User: What is the target, and where does the binder sit?

Reply: The target is an ACT domain-containing protein, possibly just one domain of it, from a Candidatus Lokiarchaeota archaeon. The binder, a nanobody, lies across several of its strands and their neighbouring loops. All structures and binding effects here are computed predictions, not laboratory measurements.

User: These are the sequences, numbered sequentially along each chain rather than by an antibody scheme.

Target: MLTQLSIYLKNRPGQLARFATLLVENDIEIRAITVAENEEYGLILLLVDKPDKCIKLLEEKDHIYSITKVIAVKVLSDEGHTKGLLKISKVLGENNVNIEYMYSTLVKDESLLILRVNDNEMAMEVLKENNFLLEEREKI

Starting nanobody: QVQLQESGGGLVQAGGSLRLSCAASGSIISLYDATWYRQAPGKQREWVATMTTNLQTFYASSVEGRFTLSRDNAKNTVYLQMNSLKPEDTAVYYCNLGPFDRGYWGQGTQVTVSS

What does the site look like?

Reply: The target offers aromatic and aliphatic surface at Tyr8, Tyr41, Leu43, Ile64 and Tyr65, with polar groups at Glu40, Ser66, Glu100 and Arg116. The nanobody meets it with all three CDR loops and framework residue Trp47.

User: Each step edits the best design so far, the reference. Should the binder edit Asn54Met weaken binding relative to the start?

Reply: No, it should bind better, and it becomes the reference. In CDR2, Asn54 lies against the target's Tyr65 and hydrogen-bonds to it. Methionine gives up that bond but keeps the contact and reaches Ile67. The longer, nonpolar side chain probably suits this hydrophobic surface better.

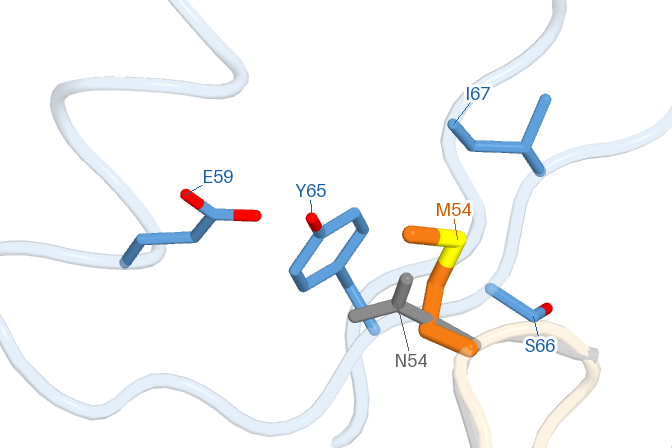
Asn54Met near the target's Tyr65, Ser66 and Ile67, with the old side chain gray, the new one orange and target residues blue. Only one of the repeated predictions is pictured each time, with dashes for its possible hydrogen bonds; the text follows the consensus of the predictions, so the two can differ.

User: Gain, loss or no change from Thr50Arg with Phe58Asn?

Reply: A large predicted loss, so both are dropped. In the reference's CDR2, Thr50 grazes the target's Tyr8 and Tyr41, while Phe58 nestles against those rings and Ile64. The variant cannot be placed reliably. Arginine may crowd the tyrosines, or asparagine may leave them poorly covered; the pair does not tell us which.

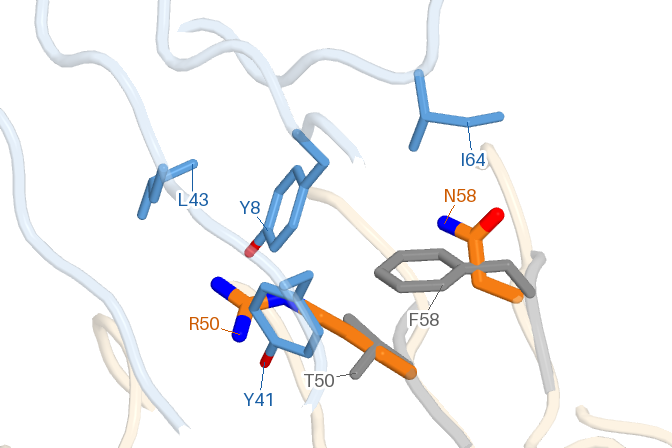
Thr50Arg and Phe58Asn laid onto the earlier pose, with the target's Tyr8, Tyr41, Leu43 and Ile64.

User: Describe how Phe100Lys binds compared with the reference.

Reply: It is predicted to bind far more weakly and is discarded. The binder's Phe100, in CDR3, rests against the target's Ala36, Glu37, Asn38, Tyr41 and Leu43. Lysine finds no lasting partner, and the pose shifts. Despite the nearby glutamate, this spot seems to need a broad nonpolar face more than a positive charge.

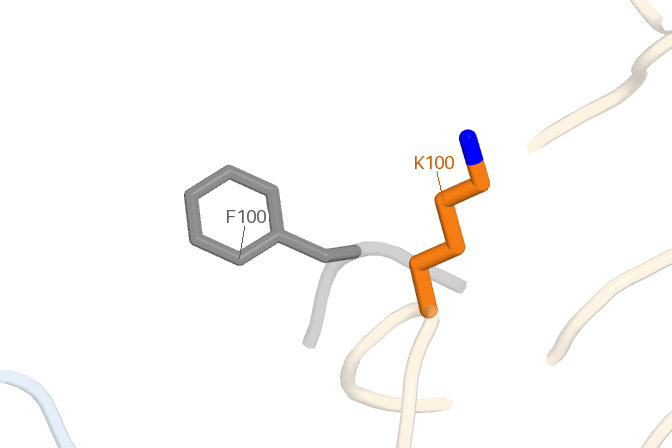
Phe100Lys, with the old binder laid onto the new pose and no target residue close enough to draw.

User: Would you expect Tyr104His to bind worse than the reference?

Reply: No, about the same, so the reference stands. Tyr104 in CDR3 only brushes the target's Glu100 and Asn118, whereas histidine hydrogen-bonds to Glu100. Elsewhere, the binder's Gln56 no longer lies against the target's Tyr65, nor its Phe100 against Asn38, which may offset the new bond.

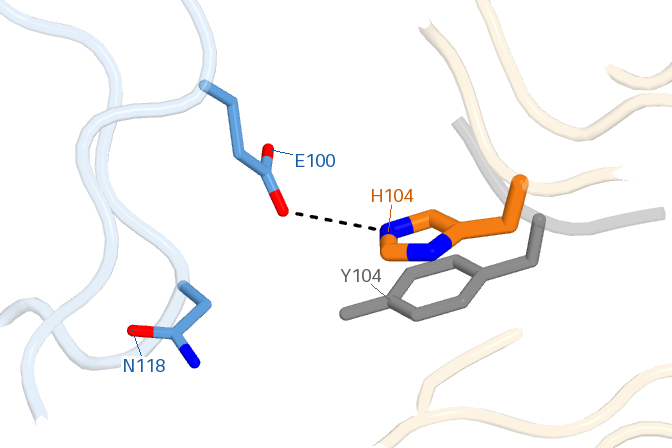
Tyr104His beside the target's Glu100 and Asn118.

User: Is Thr52Ser with Phe100Asn a gain, a loss or neither?

Reply: A large computed loss, and neither edit is kept. Thr52 in CDR2 fits against the target's Tyr8, Tyr65 and Ser66 and hydrogen-bonds to the Tyr65 backbone. Serine lacks its methyl group, while asparagine removes the ring that covers the target's Tyr41 and Leu43. No dependable pose emerges, and either edit could be responsible.

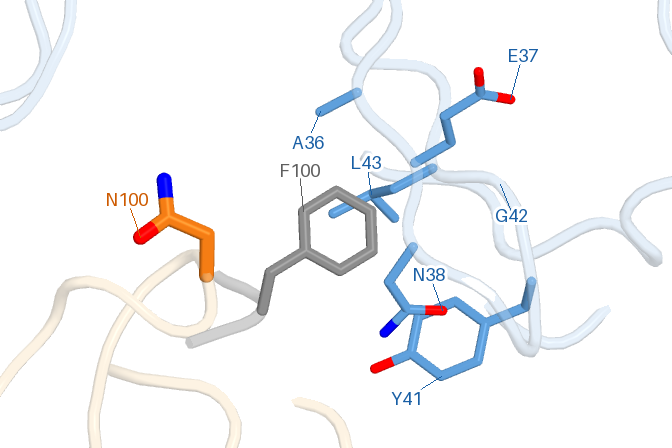
Phe100Asn laid onto the earlier pose, near the target's Glu37, Asn38, Tyr41 and Leu43.

User: How does Asp33Gln compare with the reference?

Reply: Its modelled binding is far weaker, so aspartate stays. Asp33 in CDR1 sits against the target's Tyr8 and hydrogen-bonds to both Tyr8 and Ser66. With glutamine, the binder has no trustworthy placement. A short carboxylate is well suited to accepting bonds from hydroxyls, and a longer, neutral amide probably cannot reproduce the arrangement.

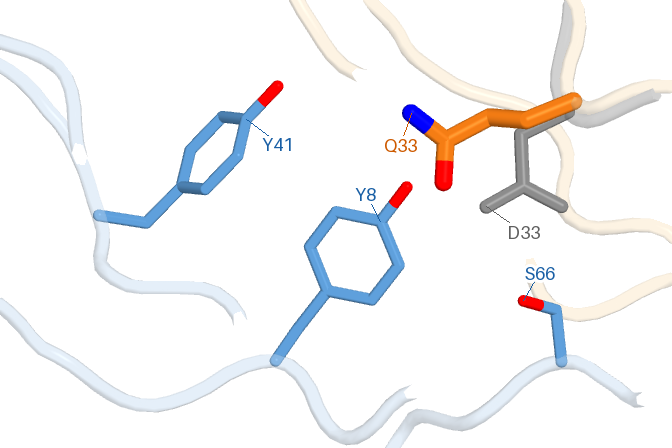
Asp33Gln laid onto the earlier pose, with the target's Tyr8, Tyr41 and Ser66.

User: Should Arg102Leu bind worse than the reference?

Reply: No, it should bind better, and it is carried forward. Arg102 in CDR3 makes no consistent contact, and leucine only skims the target's Glu100 and Tyr101. Farther off, the binder's Trp47 now meets the target's Asn38, and framework Ser61 forms hydrogen bonds with Glu40, though Gln56 loses its packing against Tyr65. Leucine's own contacts hardly explain the gain; the binder may settle slightly differently as a whole.

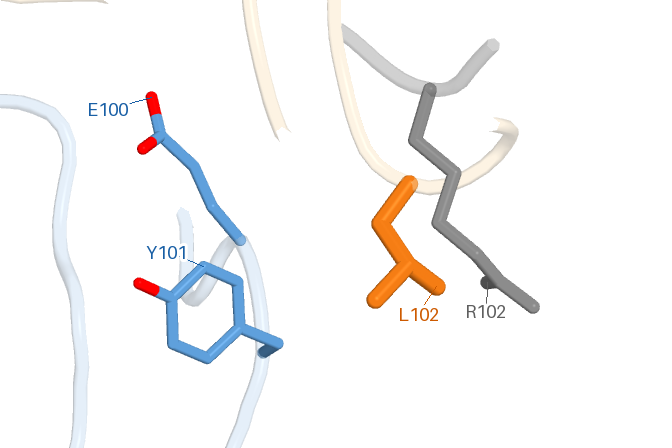
Arg102Leu near the target's Glu100 and Tyr101.

User: Gain, loss or no change from Phe58Leu?

Reply: Essentially no predicted change, so Phe58 remains. Leucine touches the same target residues, Tyr8, Tyr41 and Ile64, and the binder's Thr50 closes in on Tyr8. Hydrophobic bulk appears to be enough here, with or without a ring.

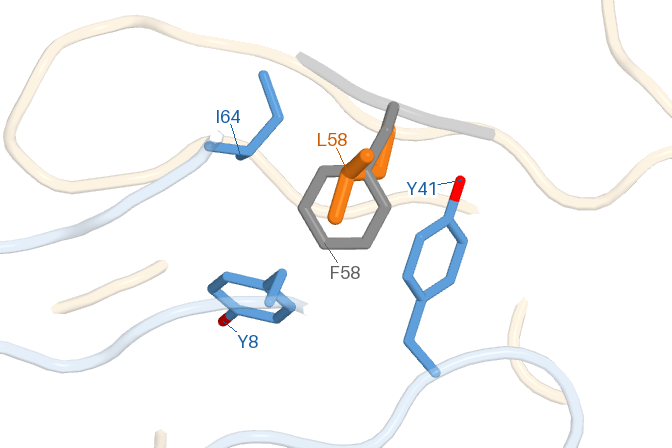
Phe58Leu among the target's Tyr8, Tyr41 and Ile64.

User: Describe the binding of Tyr59Ile with Phe100Asn.

Reply: It is expected to be far weaker than the reference, and both edits are rejected. Tyr59 in CDR2 has only a glancing contact with the target's Glu40, which isoleucine loses. At binder position 100, asparagine keeps the target's Leu43 but lets go of Tyr8, Glu37 and Asn38. The binder's Trp47 also parts from Asn38, and Ser61 from Glu40. Losing phenylalanine is a plausible cause, given the lysine result, but this pair does not isolate it.

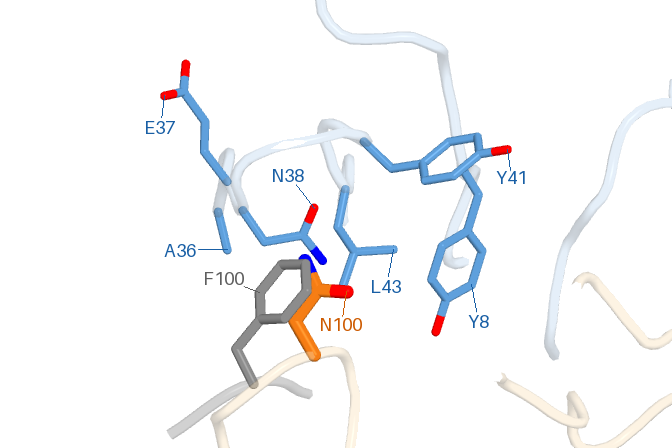
Phe100Asn with the target's Tyr8, Glu37, Asn38, Tyr41 and Leu43.

User: Is Tyr104Arg likely to bind worse than the reference?

Reply: No, it is predicted to bind about equally, and it is not adopted. In the current reference, Tyr104 leans on the target's Glu100 and hydrogen-bonds to it. Arginine merely grazes Glu100 and Asn118, so opposite charges do not guarantee a salt bridge. The binder's Thr50 gains contact with Tyr8, while Leu31 loses its backbone hydrogen bond to the target's Arg116. Position 104 seems tolerant.

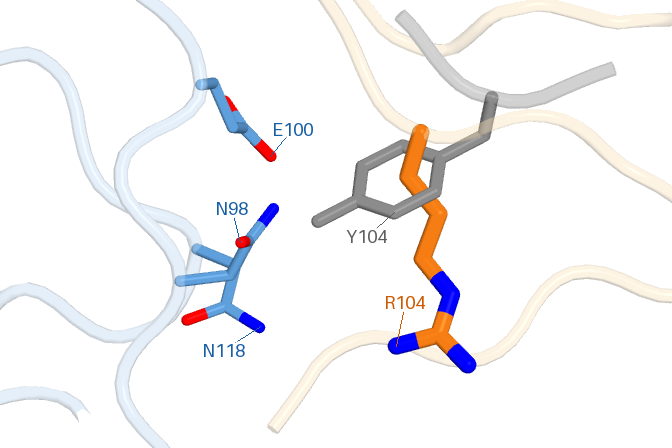
Tyr104Arg near the target's Asn98, Glu100 and Asn118.

User: Does Thr52Tyr bring a gain, a loss or no change?

Reply: A large predicted loss, so threonine is retained. Thr52 is tucked among the target's Tyr8, Tyr65 and Ser66, bonded to the Tyr65 backbone. The tyrosine variant yields no convincing complex, probably because its ring is too large for that space.

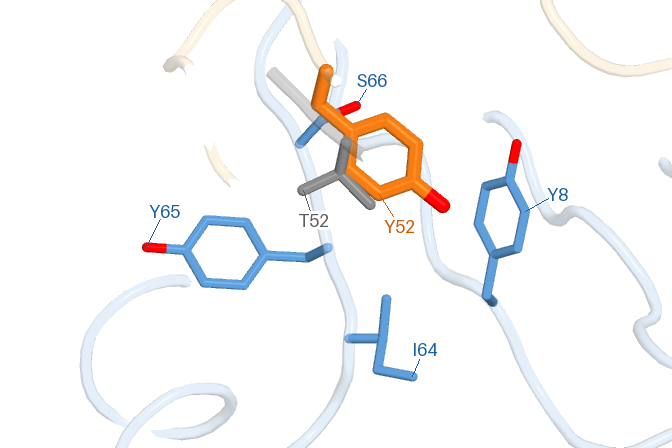
Thr52Tyr laid onto the earlier pose, with the target's Tyr8, Ile64, Tyr65 and Ser66.

User: How does Tyr32Gln bind relative to the reference?

Reply: Much as the reference does in the prediction, so Tyr32 stays. This CDR1 tyrosine lies against the target's Glu100 and Arg116 and hydrogen-bonds to Glu100. Glutamine bonds to Arg116 instead. Again the binder's Leu31 loses its backbone bond to Arg116, and Thr50 meets Tyr8. This charged patch apparently accepts different polar partners.

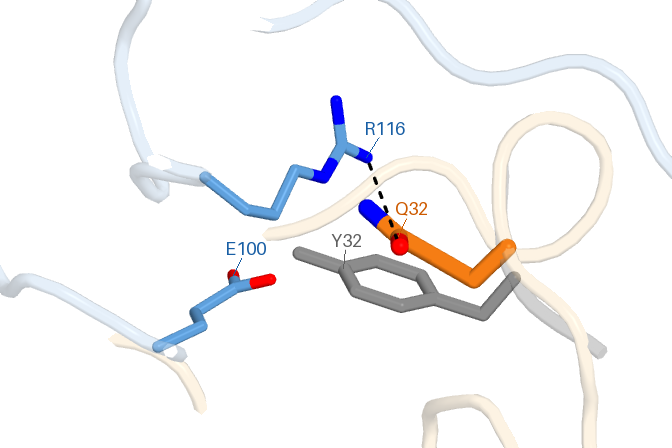
Tyr32Gln beside the target's Glu100 and Arg116.

User: Should Gln56Arg with Tyr104His bind worse than the reference?

Reply: No, the pair should bind better, and both enter the reference. Gln56 in CDR2 hydrogen-bonds to the backbone of the target's His63 and Tyr65. Arginine trades those bonds for a salt bridge with Asp62 and stays against Ile64. His104 holds the target's Glu100 as tyrosine does. The binder's Thr50 gains contact with Tyr8, while Thr52 loses its bond to the Tyr65 backbone, and Thr52 and Thr53 ease away from Ser66. The salt bridge is a tempting explanation, since Tyr104His alone changes little in an earlier background, but no variant isolates Arg56.

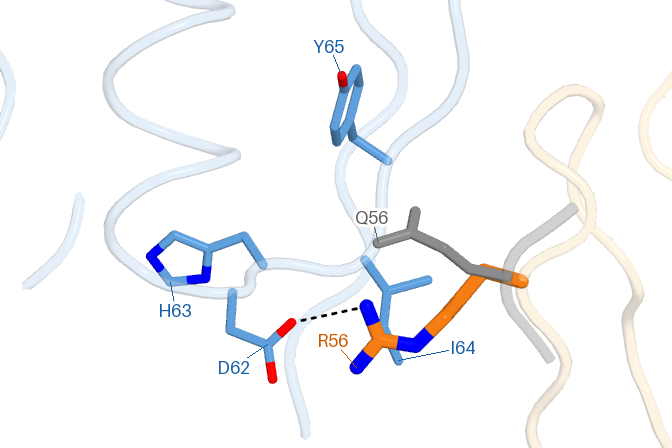
Gln56Arg near the target's Asp62, His63, Ile64 and Tyr65.

User: Gain, loss or no change from Asp33Leu?

Reply: A large computed loss, and the edit is set aside. Leucine has roughly the shape of aspartate but cannot make its hydrogen bonds to the target's Tyr8 and Ser66, and no reliable pose is found. Together with the glutamine result, this suggests that both short reach and carboxylate chemistry matter.

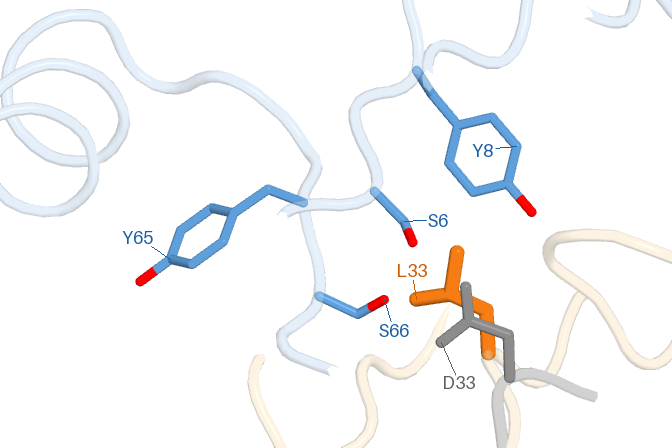
Asp33Leu laid onto the earlier pose, with the target's Ser6, Tyr8, Tyr65 and Ser66.

User: Describe how Thr53Val with Tyr59Arg compares with the reference.

Reply: It is predicted to bind about as well, so neither CDR2 edit is kept. Thr53 lightly touches the target's Ser66 and Ile67, and the similarly sized valine sits more snugly against Ser66. Arg59, like the tyrosine it replaces, only skirts the target's Glu40. Both positions look peripheral, although opposing effects could cancel.

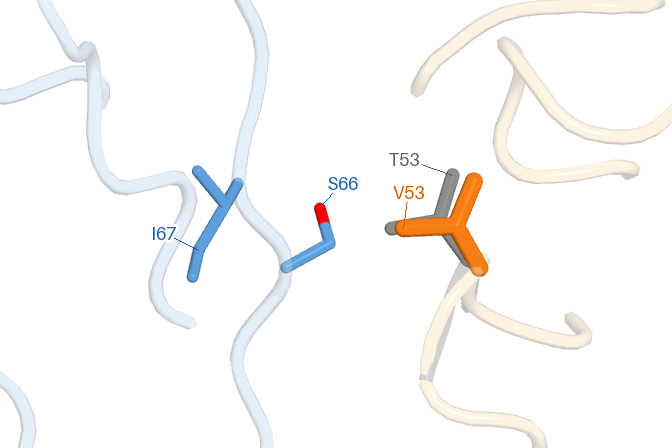
Thr53Val beside the target's Ser66 and Ile67.

User: Which design is best overall?

Reply: The one carrying Asn54Met, Gln56Arg, Arg102Leu and Tyr104His. It is predicted to bind far better than the start, with a confidently modelled interface.

Final nanobody: QVQLQESGGGLVQAGGSLRLSCAASGSIISLYDATWYRQAPGKQREWVATMTTMLRTFYASSVEGRFTLSRDNAKNTVYLQMNSLKPEDTAVYYCNLGPFDLGHWGQGTQVTVSS

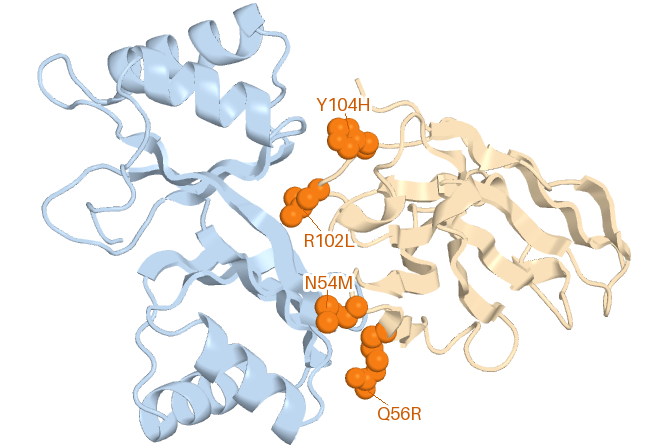
The final complex, with the target pale blue, the binder pale orange and side chains that differ from the start as orange spheres.

User: What does this target want from a binder?

Reply: The predictions favor a close fit around the target's Tyr8. On the binder, that means aspartate at 33 to bond with Tyr8 and Ser66, a compact threonine at 52, phenylalanine or leucine at 58, and phenylalanine at 100 over Tyr41 and Leu43.

Around that core, they favor methionine at 54 against the target's Tyr65, leucine at 102 near Tyr101 and, tested only as a pair, arginine at 56 reaching Asp62 with histidine at 104. Framework Trp47 and Ser61 support the loop around the target's Glu40, though neither is varied. Binder positions 32 and 104 tolerate the polar alternatives tried.

The predictions argue against a longer amide or a nonpolar residue at 33, a bulky ring at 52 and lysine at 100. Asparagine at 58 or 100 and arginine at 50 are also suspect, though they appear only in paired edits.